Sequence changes in a nanobody designed against the bacterial flagellar assembly factor FliW

Target sequence: MNTATVKNIAPSTGFDTTRFGRLEVTEDRVISFVQGMPGFERLKRFILIDHDQEGVFKWLQAVDDPAVAFLLTDPTSFKPGYTVPIRKGEIEGLGAENADSLITLVMVCVSQGAKQLSLNLKGPVVFNADNMRAVQCVIDRDDYPSNFPVKI

Starting binder (VHH), numbered sequentially along the chain: QVQLQESGGGLVQAGGSLRLSCAASGGITSRDVMGWFRQAPGKEREFVAASDESSGIKYYADSVRGRFTISRDNAKNTVYLEMNSLKPEDTAVYYCAAARKPSSLLQLPEAWDFWGQGTQVTVSS

Computed backbone of the complex, before any changes:
Amino acid sequence: MNTATVKNIAPSTGFDTTRFGRLEVTEDRVISFVQGMPGFERLKRFILIDHDQEGVFKWLQAVDDPAVAFLLTDPTSFKPGYTVPIRKGEIEGLGAENADSLITLVMVCVSQGAKQLSLNLKGPVVFNADNMRAVQCVIDRDDYPSNFPVKI
Amino acid sequence: QVQLQESGGGLVQAGGSLRLSCAASGGITSRDVMGWFRQAPGKEREFVAASDESSGIKYYADSVRGRFTISRDNAKNTVYLEMNSLKPEDTAVYYCAAARKPSSLLQLPEAWDFWGQGTQVTVSS
């Protein structure tokens, strides 16, 4: 590690959000989606924001669209043993040598008027924290539901 | 005991610049969020800016967008607010604040655990 980072201030980017006001983040915190997520293909740059102080839920906020953010959580907190059958091409697209360095979060859907959550286990978002690349996988198996129910 | 001490307030003409400082003591570390609120007479305390060093995110109220810059010197345990292009509407008491945990709720005063005594900023026209 080089303490010269004090002398070479990391570049930052500023952008507006509807939920969080104006943000400024260092560029090394910007997540780049290798391919845009289904339905949001043109949005490639995102950041993670803790929703709660315990870090259970996080927002994946688009840099280039103030209104687009997805609520994410660690699926193993609700389904122990959850794993992603990630494909070799996805690992290589993320710039990783193997799956060991990858982090998985899943999208959370909150039911209107109820304290019910469901998790999209079919479409996990996989991150390579070493290079800040990400992809949304699609798992076409019956044991990977898109609406896995959980209680808060 | 956490203490937050603001300095750098004063009188400045519209269009001018001012830098506020807030020194923290009593156990505030780089893991804690630091930020600024302001309160004009007869108004509610209003979020201005926050710096969450652990996540690398800085938050700014829309009213100060592009004019104010928050920064933090962890070696001095001090947060700064650089205020440029000041307007009479920026006249307020400015409060330093600290929060033990990051969250997206930082624009709410209730999310903050510690408060300074405030420093007056007056912008004349």

All structures described here, and all gains, losses and ties in binding, were computed rather than measured.

Step 1. Versus the starting design, the Pro102→Ala, Gln107→Leu variant was predicted to be the stronger binder. In CDR3, Gln107 had hydrogen-bonded to the backbone of target Phe20, whereas Leu107 lay against that residue, a natural pairing of nonpolar side chains. Position 102 only grazed target Asp50, Asp52 and Gln53 before and after, but binder Ser103 gained contact with target Asp50. The changes could not be credited separately, and both were carried forward into the current lead.

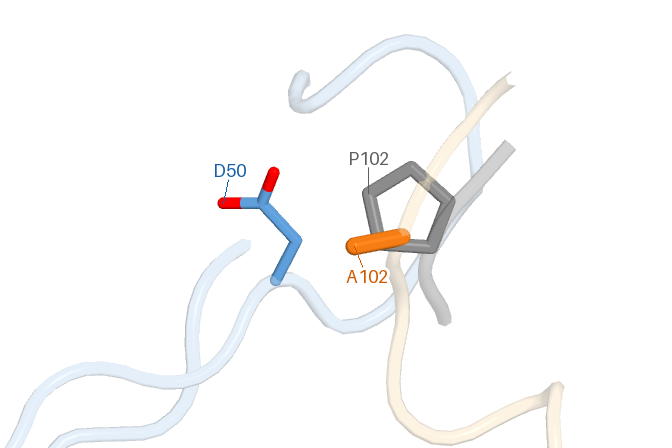
Pro102→Ala near target Asp50, with the old side chain gray, the new one orange and target residues blue, as in all close-ups. Throughout, dashed lines are the polar contacts of just the one model drawn; the description keeps to bonds found in a majority of the models.

Step 2. With Ser103→Tyr, the binder was expected to bind far less tightly than the current lead. Ser103 had nestled against target Asp50, Asp52 and Gln53. Tyrosine hydrogen-bonded to Gln53 but gave up Asp50. Binder Gly56 also lost its backbone hydrogen bond with target Thr26, and binder Asp62 came close to the like-charged target Asp16. The bulky ring may have shifted the whole binder.

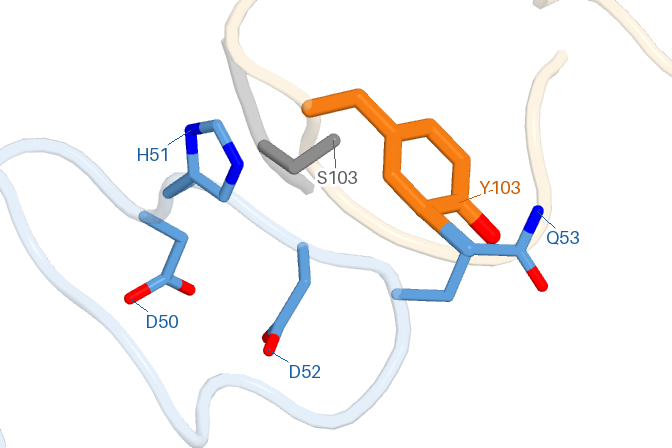
Ser103→Tyr beside target Asp50, His51, Asp52 and Gln53.

Step 3. The Ser104→Asp variant's predicted binding fell far short of the current lead's. Ser104, in CDR3, had touched target Phe20 and hydrogen-bonded to the backbone of target Asp50 and His51. Aspartate still engaged all three and added hydrogen bonds to the target His51 and Trp59 side chains, but binder Ser103 lost target Asp50. Fitting a larger, charged group among aromatic rings probably cost more than the new bonds returned.

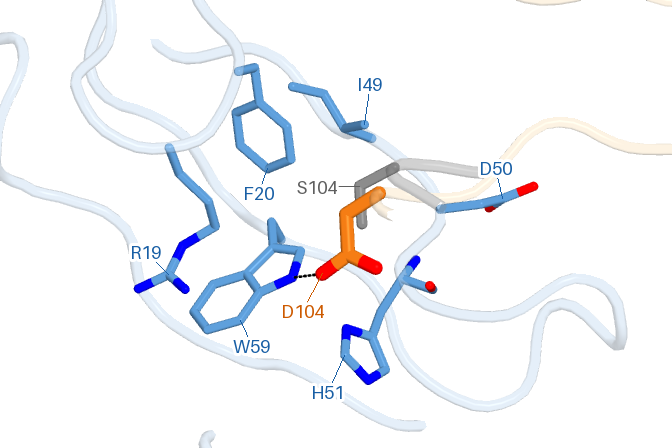
Ser104→Asp among target Phe20, Asp50, His51 and Trp59.

Step 4. The Ser55→Arg, Ser103→Leu variant was built from the current lead and was modelled as a much weaker binder. In CDR2, Ser55 had only brushed target Arg29. Arg55 bonded to it through the backbone, formed a salt bridge with target Asp50 and hydrogen-bonded to target Gln53. Leu103 gained a backbone bond with target His51 but left Asp50, and binder Ser104 lost its backbone bond with Asp50. Disturbance of CDR3 may have outweighed the arginine's contacts, although neither change was isolated.

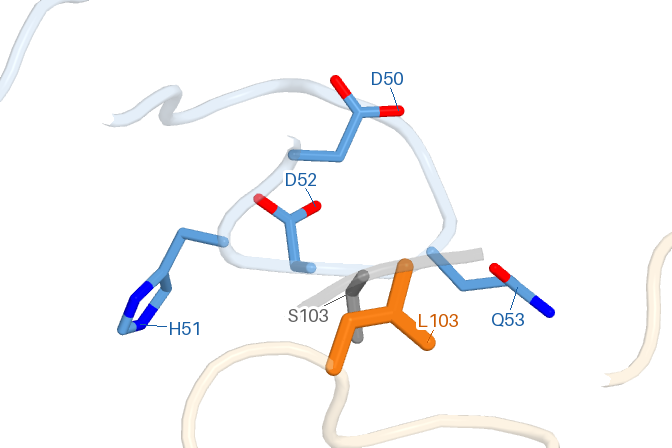
Ser103→Leu beside target Asp50, His51, Asp52 and Gln53.

Step 5. For Glu53→Asp with Lys101→Arg, the computed call was that binding stayed about level with the current lead. Binder position 53, in CDR2, skimmed target Arg29 with either acid. In CDR3, Lys101 had rested against target Gln53, while Arg101 also reached target Glu54 and hydrogen-bonded to the backbone of both. These charge-preserving changes brought no evident net benefit and were not kept.

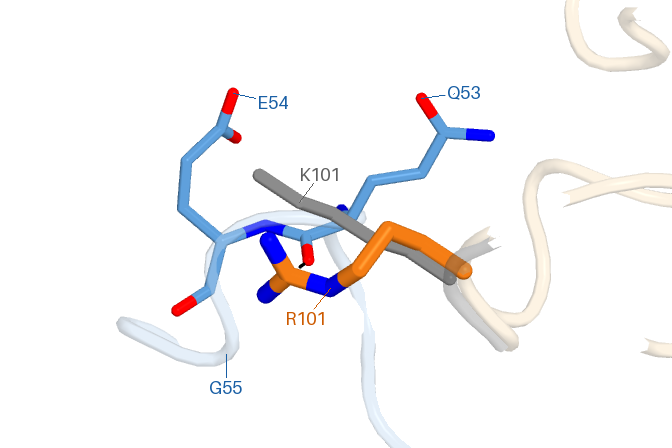
Lys101→Arg near target Gln53, Glu54 and Gly55.

Step 6. Ser55→His was predicted to strengthen binding over the current lead. Where serine had made only glancing contact with target Arg29, His55 formed a hydrogen bond to it through its backbone, restoring a bond seen in the starting design. Histidine may therefore have helped by settling the CDR2 loop rather than by gripping the target with its ring. This variant became the current lead, carrying His55, Ala102 and Leu107.

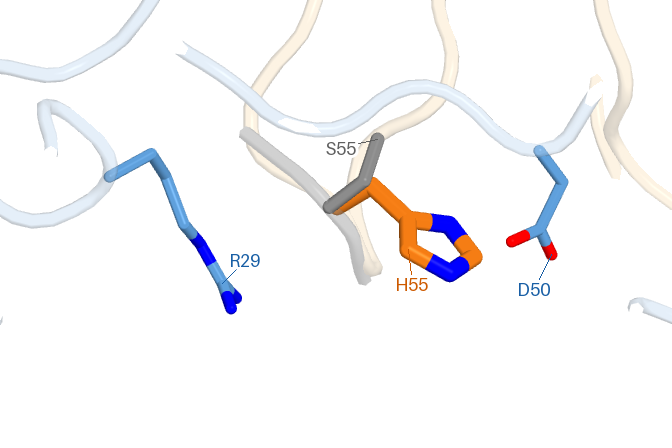
Ser55→His near target Arg29 and Asp50.

Step 7. Versus the current lead, the Ser104→Asp variant was predicted to be much the weaker binder. Aspartate again bonded to the target His51 and Trp59 side chains, but serine's bond to the His51 backbone disappeared. Binder Ser103 lost target Asp50, binder Ala111 lost its backbone bond to target Gln53, and binder Arg65 sat less closely against target Asp16. The agreement with step 3 suggested a poor fit at the site itself.

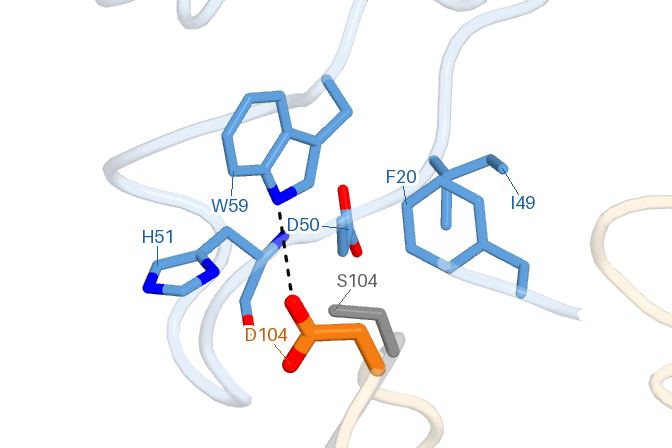
Ser104→Asp among target Phe20, Ile49, Asp50, His51 and Trp59.

Step 8. With Tyr59→Ser and Leu107→Phe, the binder was expected to bind far less tightly than the current lead. Tyr59, in CDR2, had covered target Leu23, and Leu107 had met target Phe20. The variant could not be placed reliably on the target, so its contacts were unknown. Either removing the tyrosine ring or crowding Phe20 with a larger neighbor could have spoiled this hydrophobic patch.

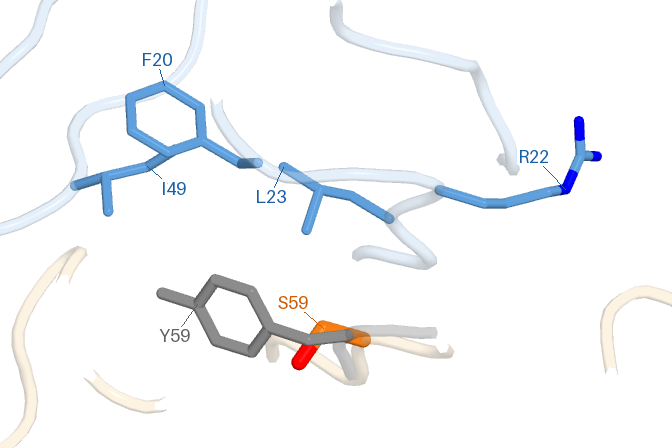
Tyr59→Ser near target Phe20, Arg22, Leu23 and Ile49.

Step 9. In predicted binding, the Gly56→Val, Ala111→Leu variant trailed the current lead by a wide margin. Both original residues had used their backbones, Gly56 in CDR2 bonding with target Thr26 and Ala111 in CDR3 with target Gln53. No dependable binding arrangement emerged for the variant. Glycine permits backbone angles that valine resists, and leucine needs more room than alanine, so either change might have been responsible.

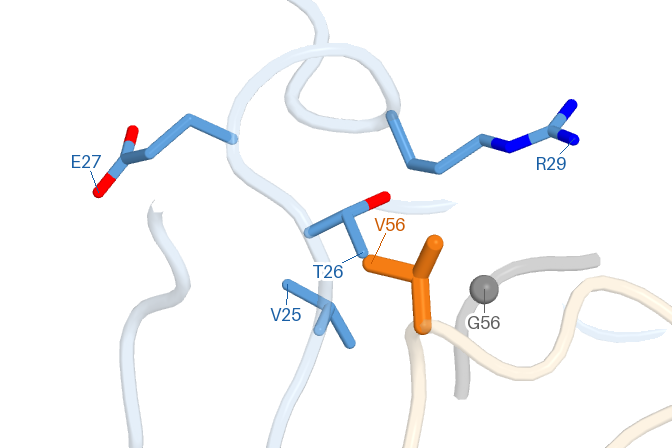
Gly56→Val, overlaid on the earlier design's pose, near target Val25, Thr26, Glu27 and Arg29.

Step 10. The Ser103→Thr variant, built from the current lead, was modelled as the weaker binder. Threonine stayed against target Asp52 and Gln53 but exchanged Asp50 for His51. Binder Lys101 and Ser104 gained hydrogen bonds to target Gln53 and His51, respectively, while binder Ala111 lost its bond to Gln53. Even an added methyl group appeared to reseat the loop, though the penalty was smaller than with tyrosine.

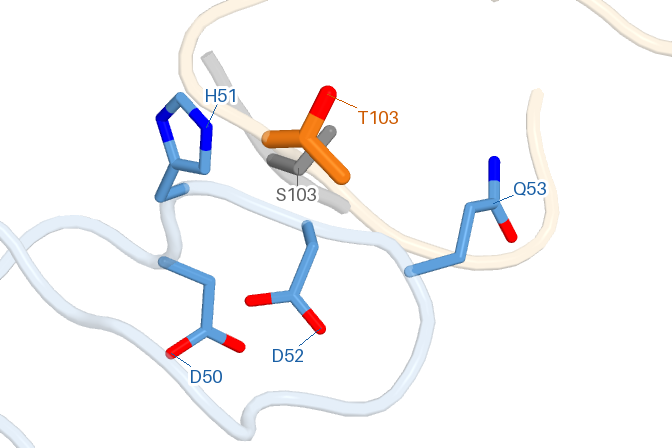
Ser103→Thr beside target Asp50, His51, Asp52 and Gln53.

Step 11. For Ser103→Pro with Leu107→Asp, the computed call was that binding dropped sharply from the current lead. The variant's position on the target was too uncertain to tell what replaced the contacts of Ser103 with target Asp50, Asp52 and Gln53, or of Leu107 with target Phe20. Proline restricts the backbone and aspartate is a poor partner for a phenyl ring, making both plausible causes.

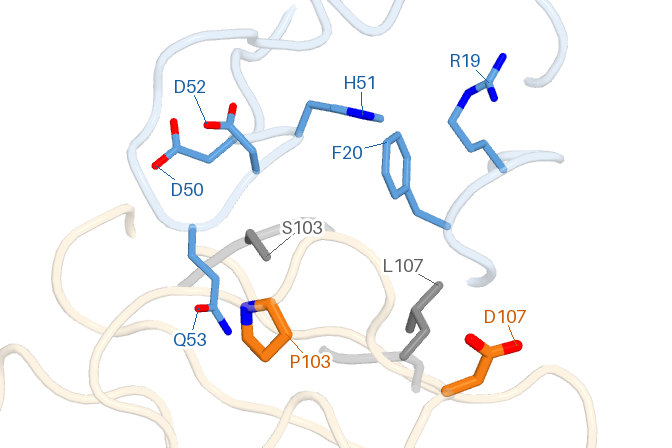
Ser103→Pro and Leu107→Asp near target Phe20, Asp50, His51, Asp52 and Gln53.

Step 12. Ser103→Tyr with Leu105→Glu was predicted to weaken binding greatly relative to the current lead. Tyr103 again kept target Asp52 and Gln53 without Asp50, and binder Ala111 lost its bond to Gln53. Leu105 had lightly touched target His51 and Asp52, whereas Glu105 made no lasting contact, perhaps being repelled by the acidic loop. Tyrosine alone had been very costly in step 2, so the glutamate's share was unclear.

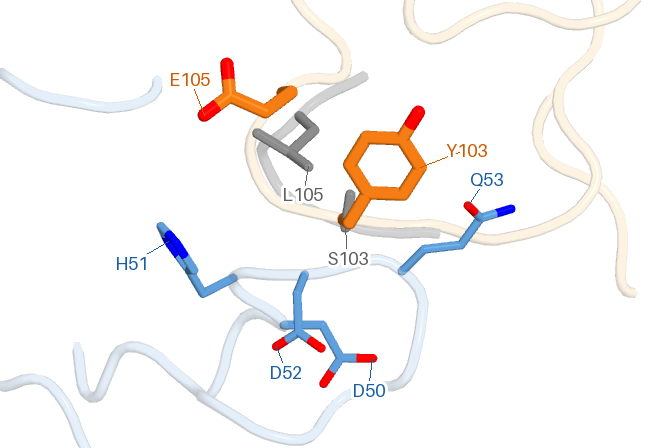
Ser103→Tyr and Leu105→Glu near target Asp50, His51, Asp52 and Gln53.

Step 13. Versus the current lead, the Ser104→Met variant was predicted to be the weaker binder. Methionine lay against target Phe20 and His51 and kept the backbone bond with target Asp50. Lacking a hydroxyl, it could not reproduce serine's bond to the His51 backbone, and binder Leu107 lost Phe20. Together with the aspartate results, this suggested a site that preferred a small side chain and tolerated nonpolar bulk better than negative charge.

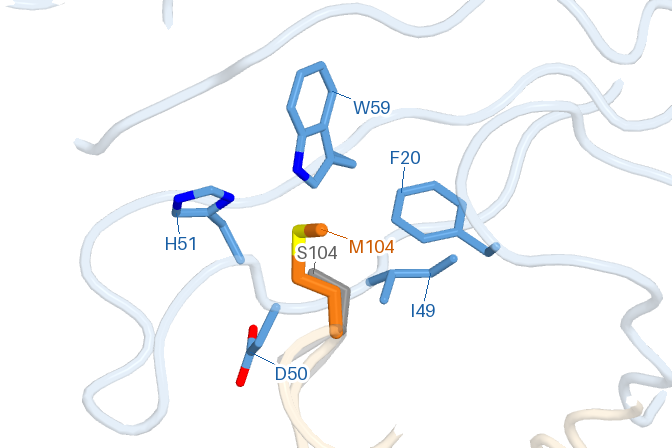
Ser104→Met among target Phe20, Ile49, Asp50, His51 and Trp59.

Step 14. With Ile57→Thr, the binder was expected to bind far less tightly than the current lead. Ile57 had rested on target Val25, in the CDR2 stretch whose backbone paired with a target strand. The threonine variant yielded no trustworthy model of the complex. Since threonine is also β-branched but smaller and polar, the result pointed to a need for hydrophobic contact here.

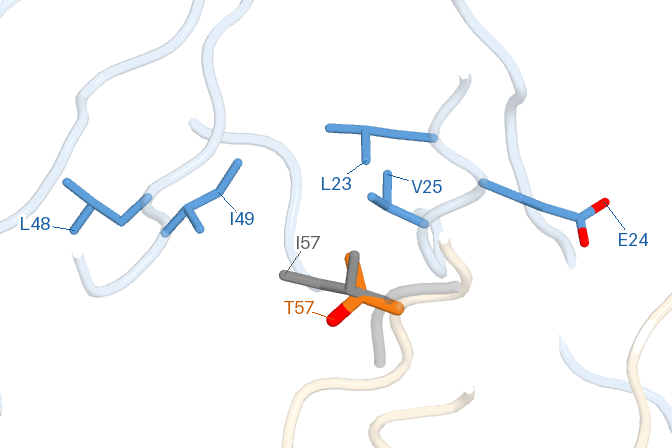
Ile57→Thr, overlaid on the earlier design's pose, near target Leu23, Val25, Leu48 and Ile49.

Step 15. The predicted binding of the Leu105→Gln, Leu106→Phe variant lagged far behind the current lead's. Both leucines had been peripheral, Leu105 skirting target His51 and Asp52 and Leu106 skirting target Gln53. Gln105 only brushed His51, and Phe106 had no persistent partner. Binder His55 lost its bond to target Arg29, and binder Ser103 lost target Asp50. The leucines' own contacts hardly explained so large a drop, and one or both may have supported the shape of CDR3.

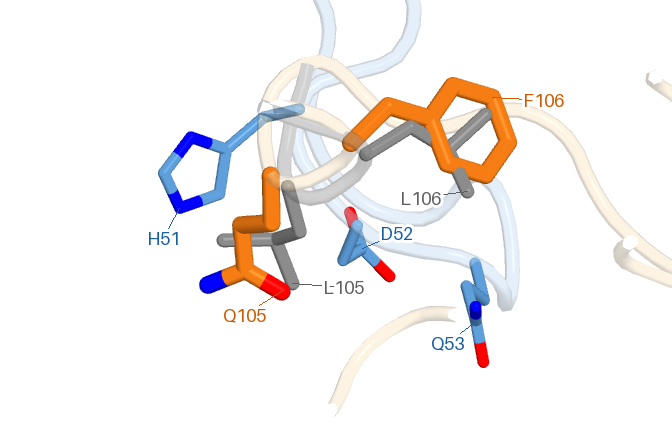
Leu105→Gln and Leu106→Phe near target His51, Asp52 and Gln53.

Step 16. Built from the current lead, the Ser103→Arg variant was modelled as a much weaker binder. Despite its positive charge, arginine formed no salt bridge with target Asp50 or Asp52 and, of serine's partners, retained only Gln53. Binder Ser104 engaged target His51 more closely, but binder Ala111 lost its bond to Gln53 and binder Arg65 loosened against target Asp16. Size seemed to matter more here than complementary charge.

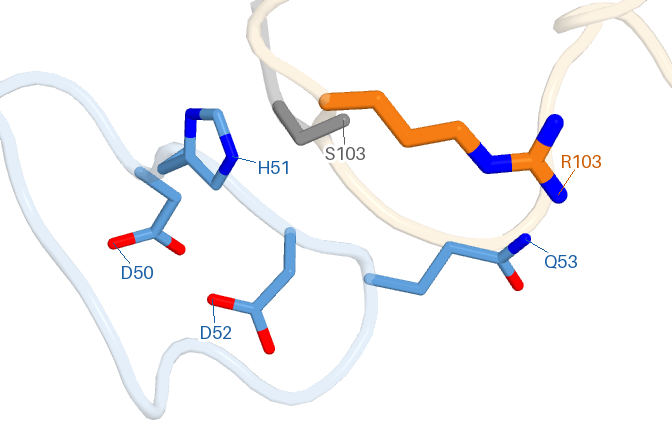
Ser103→Arg beside target Asp50, His51, Asp52 and Gln53.

Step 17. For Tyr59→Gln, the computed call was that binding fell steeply from the current lead. Glutamine still touched target Leu23 and added a hydrogen bond to the backbone of target Phe20. However, binder Leu107 lost Phe20, binder Ser103 lost target Asp50, and binder Tyr60 replaced Lys58 against target Glu24. The tyrosine ring probably helped seat both binder loops, a reading consistent with step 8.

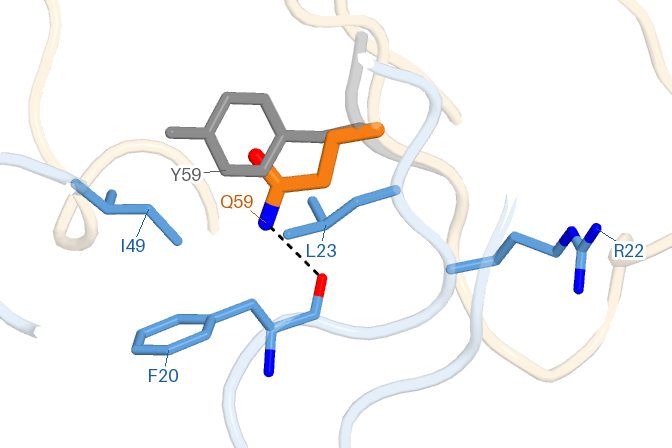
Tyr59→Gln near target Phe20, Arg22, Leu23 and Ile49.

Step 18. His55→Asp with Ala102→Tyr was predicted to weaken binding greatly relative to the current lead. His55 had bonded through its backbone to target Arg29, and Ala102 had sat at the fringe of target Asp50, Asp52 and Gln53. The variant could not be positioned with any certainty. Aspartate may have been repelled by target Asp50, or tyrosine may have been too large, but the effects were not separable.

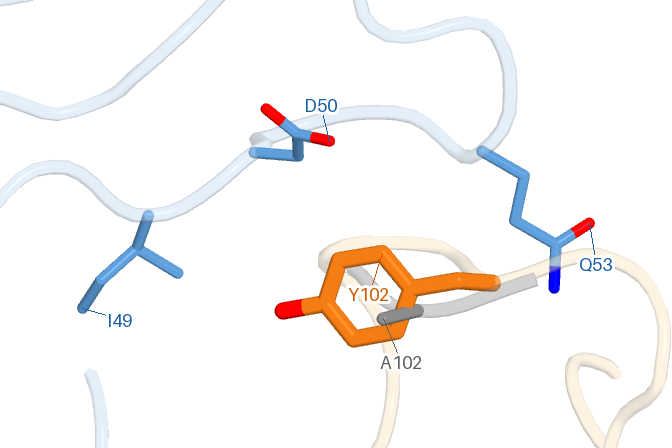
Ala102→Tyr, overlaid on the earlier design's pose, near target Ile49, Asp50 and Gln53.

The best design overall was that of step 6, combining Ser55→His, Pro102→Ala and Gln107→Leu. It was predicted to bind far better than the starting design, with a confidently modelled interface.

Final binder sequence: QVQLQESGGGLVQAGGSLRLSCAASGGITSRDVMGWFRQAPGKEREFVAASDESHGIKYYADSVRGRFTISRDNAKNTVYLEMNSLKPEDTAVYYCAAARKASSLLLLPEAWDFWGQGTQVTVSS

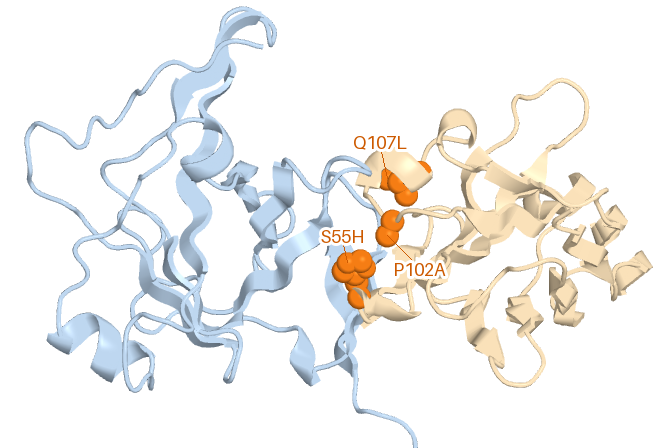
The whole final complex, with the target pale blue, the binder pale orange and side chains that differ from the start as orange spheres.

The predictions favored a binder that paired its backbone with the FliW strand, binder Gly56, Lys58 and Tyr60 bonding to target Thr26, Glu24 and Arg22. They favored hydrophobic cover alongside, with Ile57 on target Val25, aromatic Tyr59 on target Leu23 and Leu107 on target Phe20, although Leu107 arrived only together with Ala102. Histidine was preferred to serine at binder position 55, whose backbone joined that of Ser54 in holding target Arg29. Binder Arg65 and Lys101 supplied positive charges for target Asp16 and Glu54.

Against the target loop from Asp50 to Gln53, the predictions favored small side chains, specifically serine at binder positions 103 and 104, with Ala111 bonding to target Gln53. They disfavored larger or charged residues at 103 and 104, polar replacements at 57 and 59, and, on the evidence of paired changes only, bulk at 56, 102 or 111 and replacement of the leucines at 105 to 107. New hydrogen bonds and salt bridges brought no predicted gain when they came at the expense of the close CDR3 fit against target Asp50.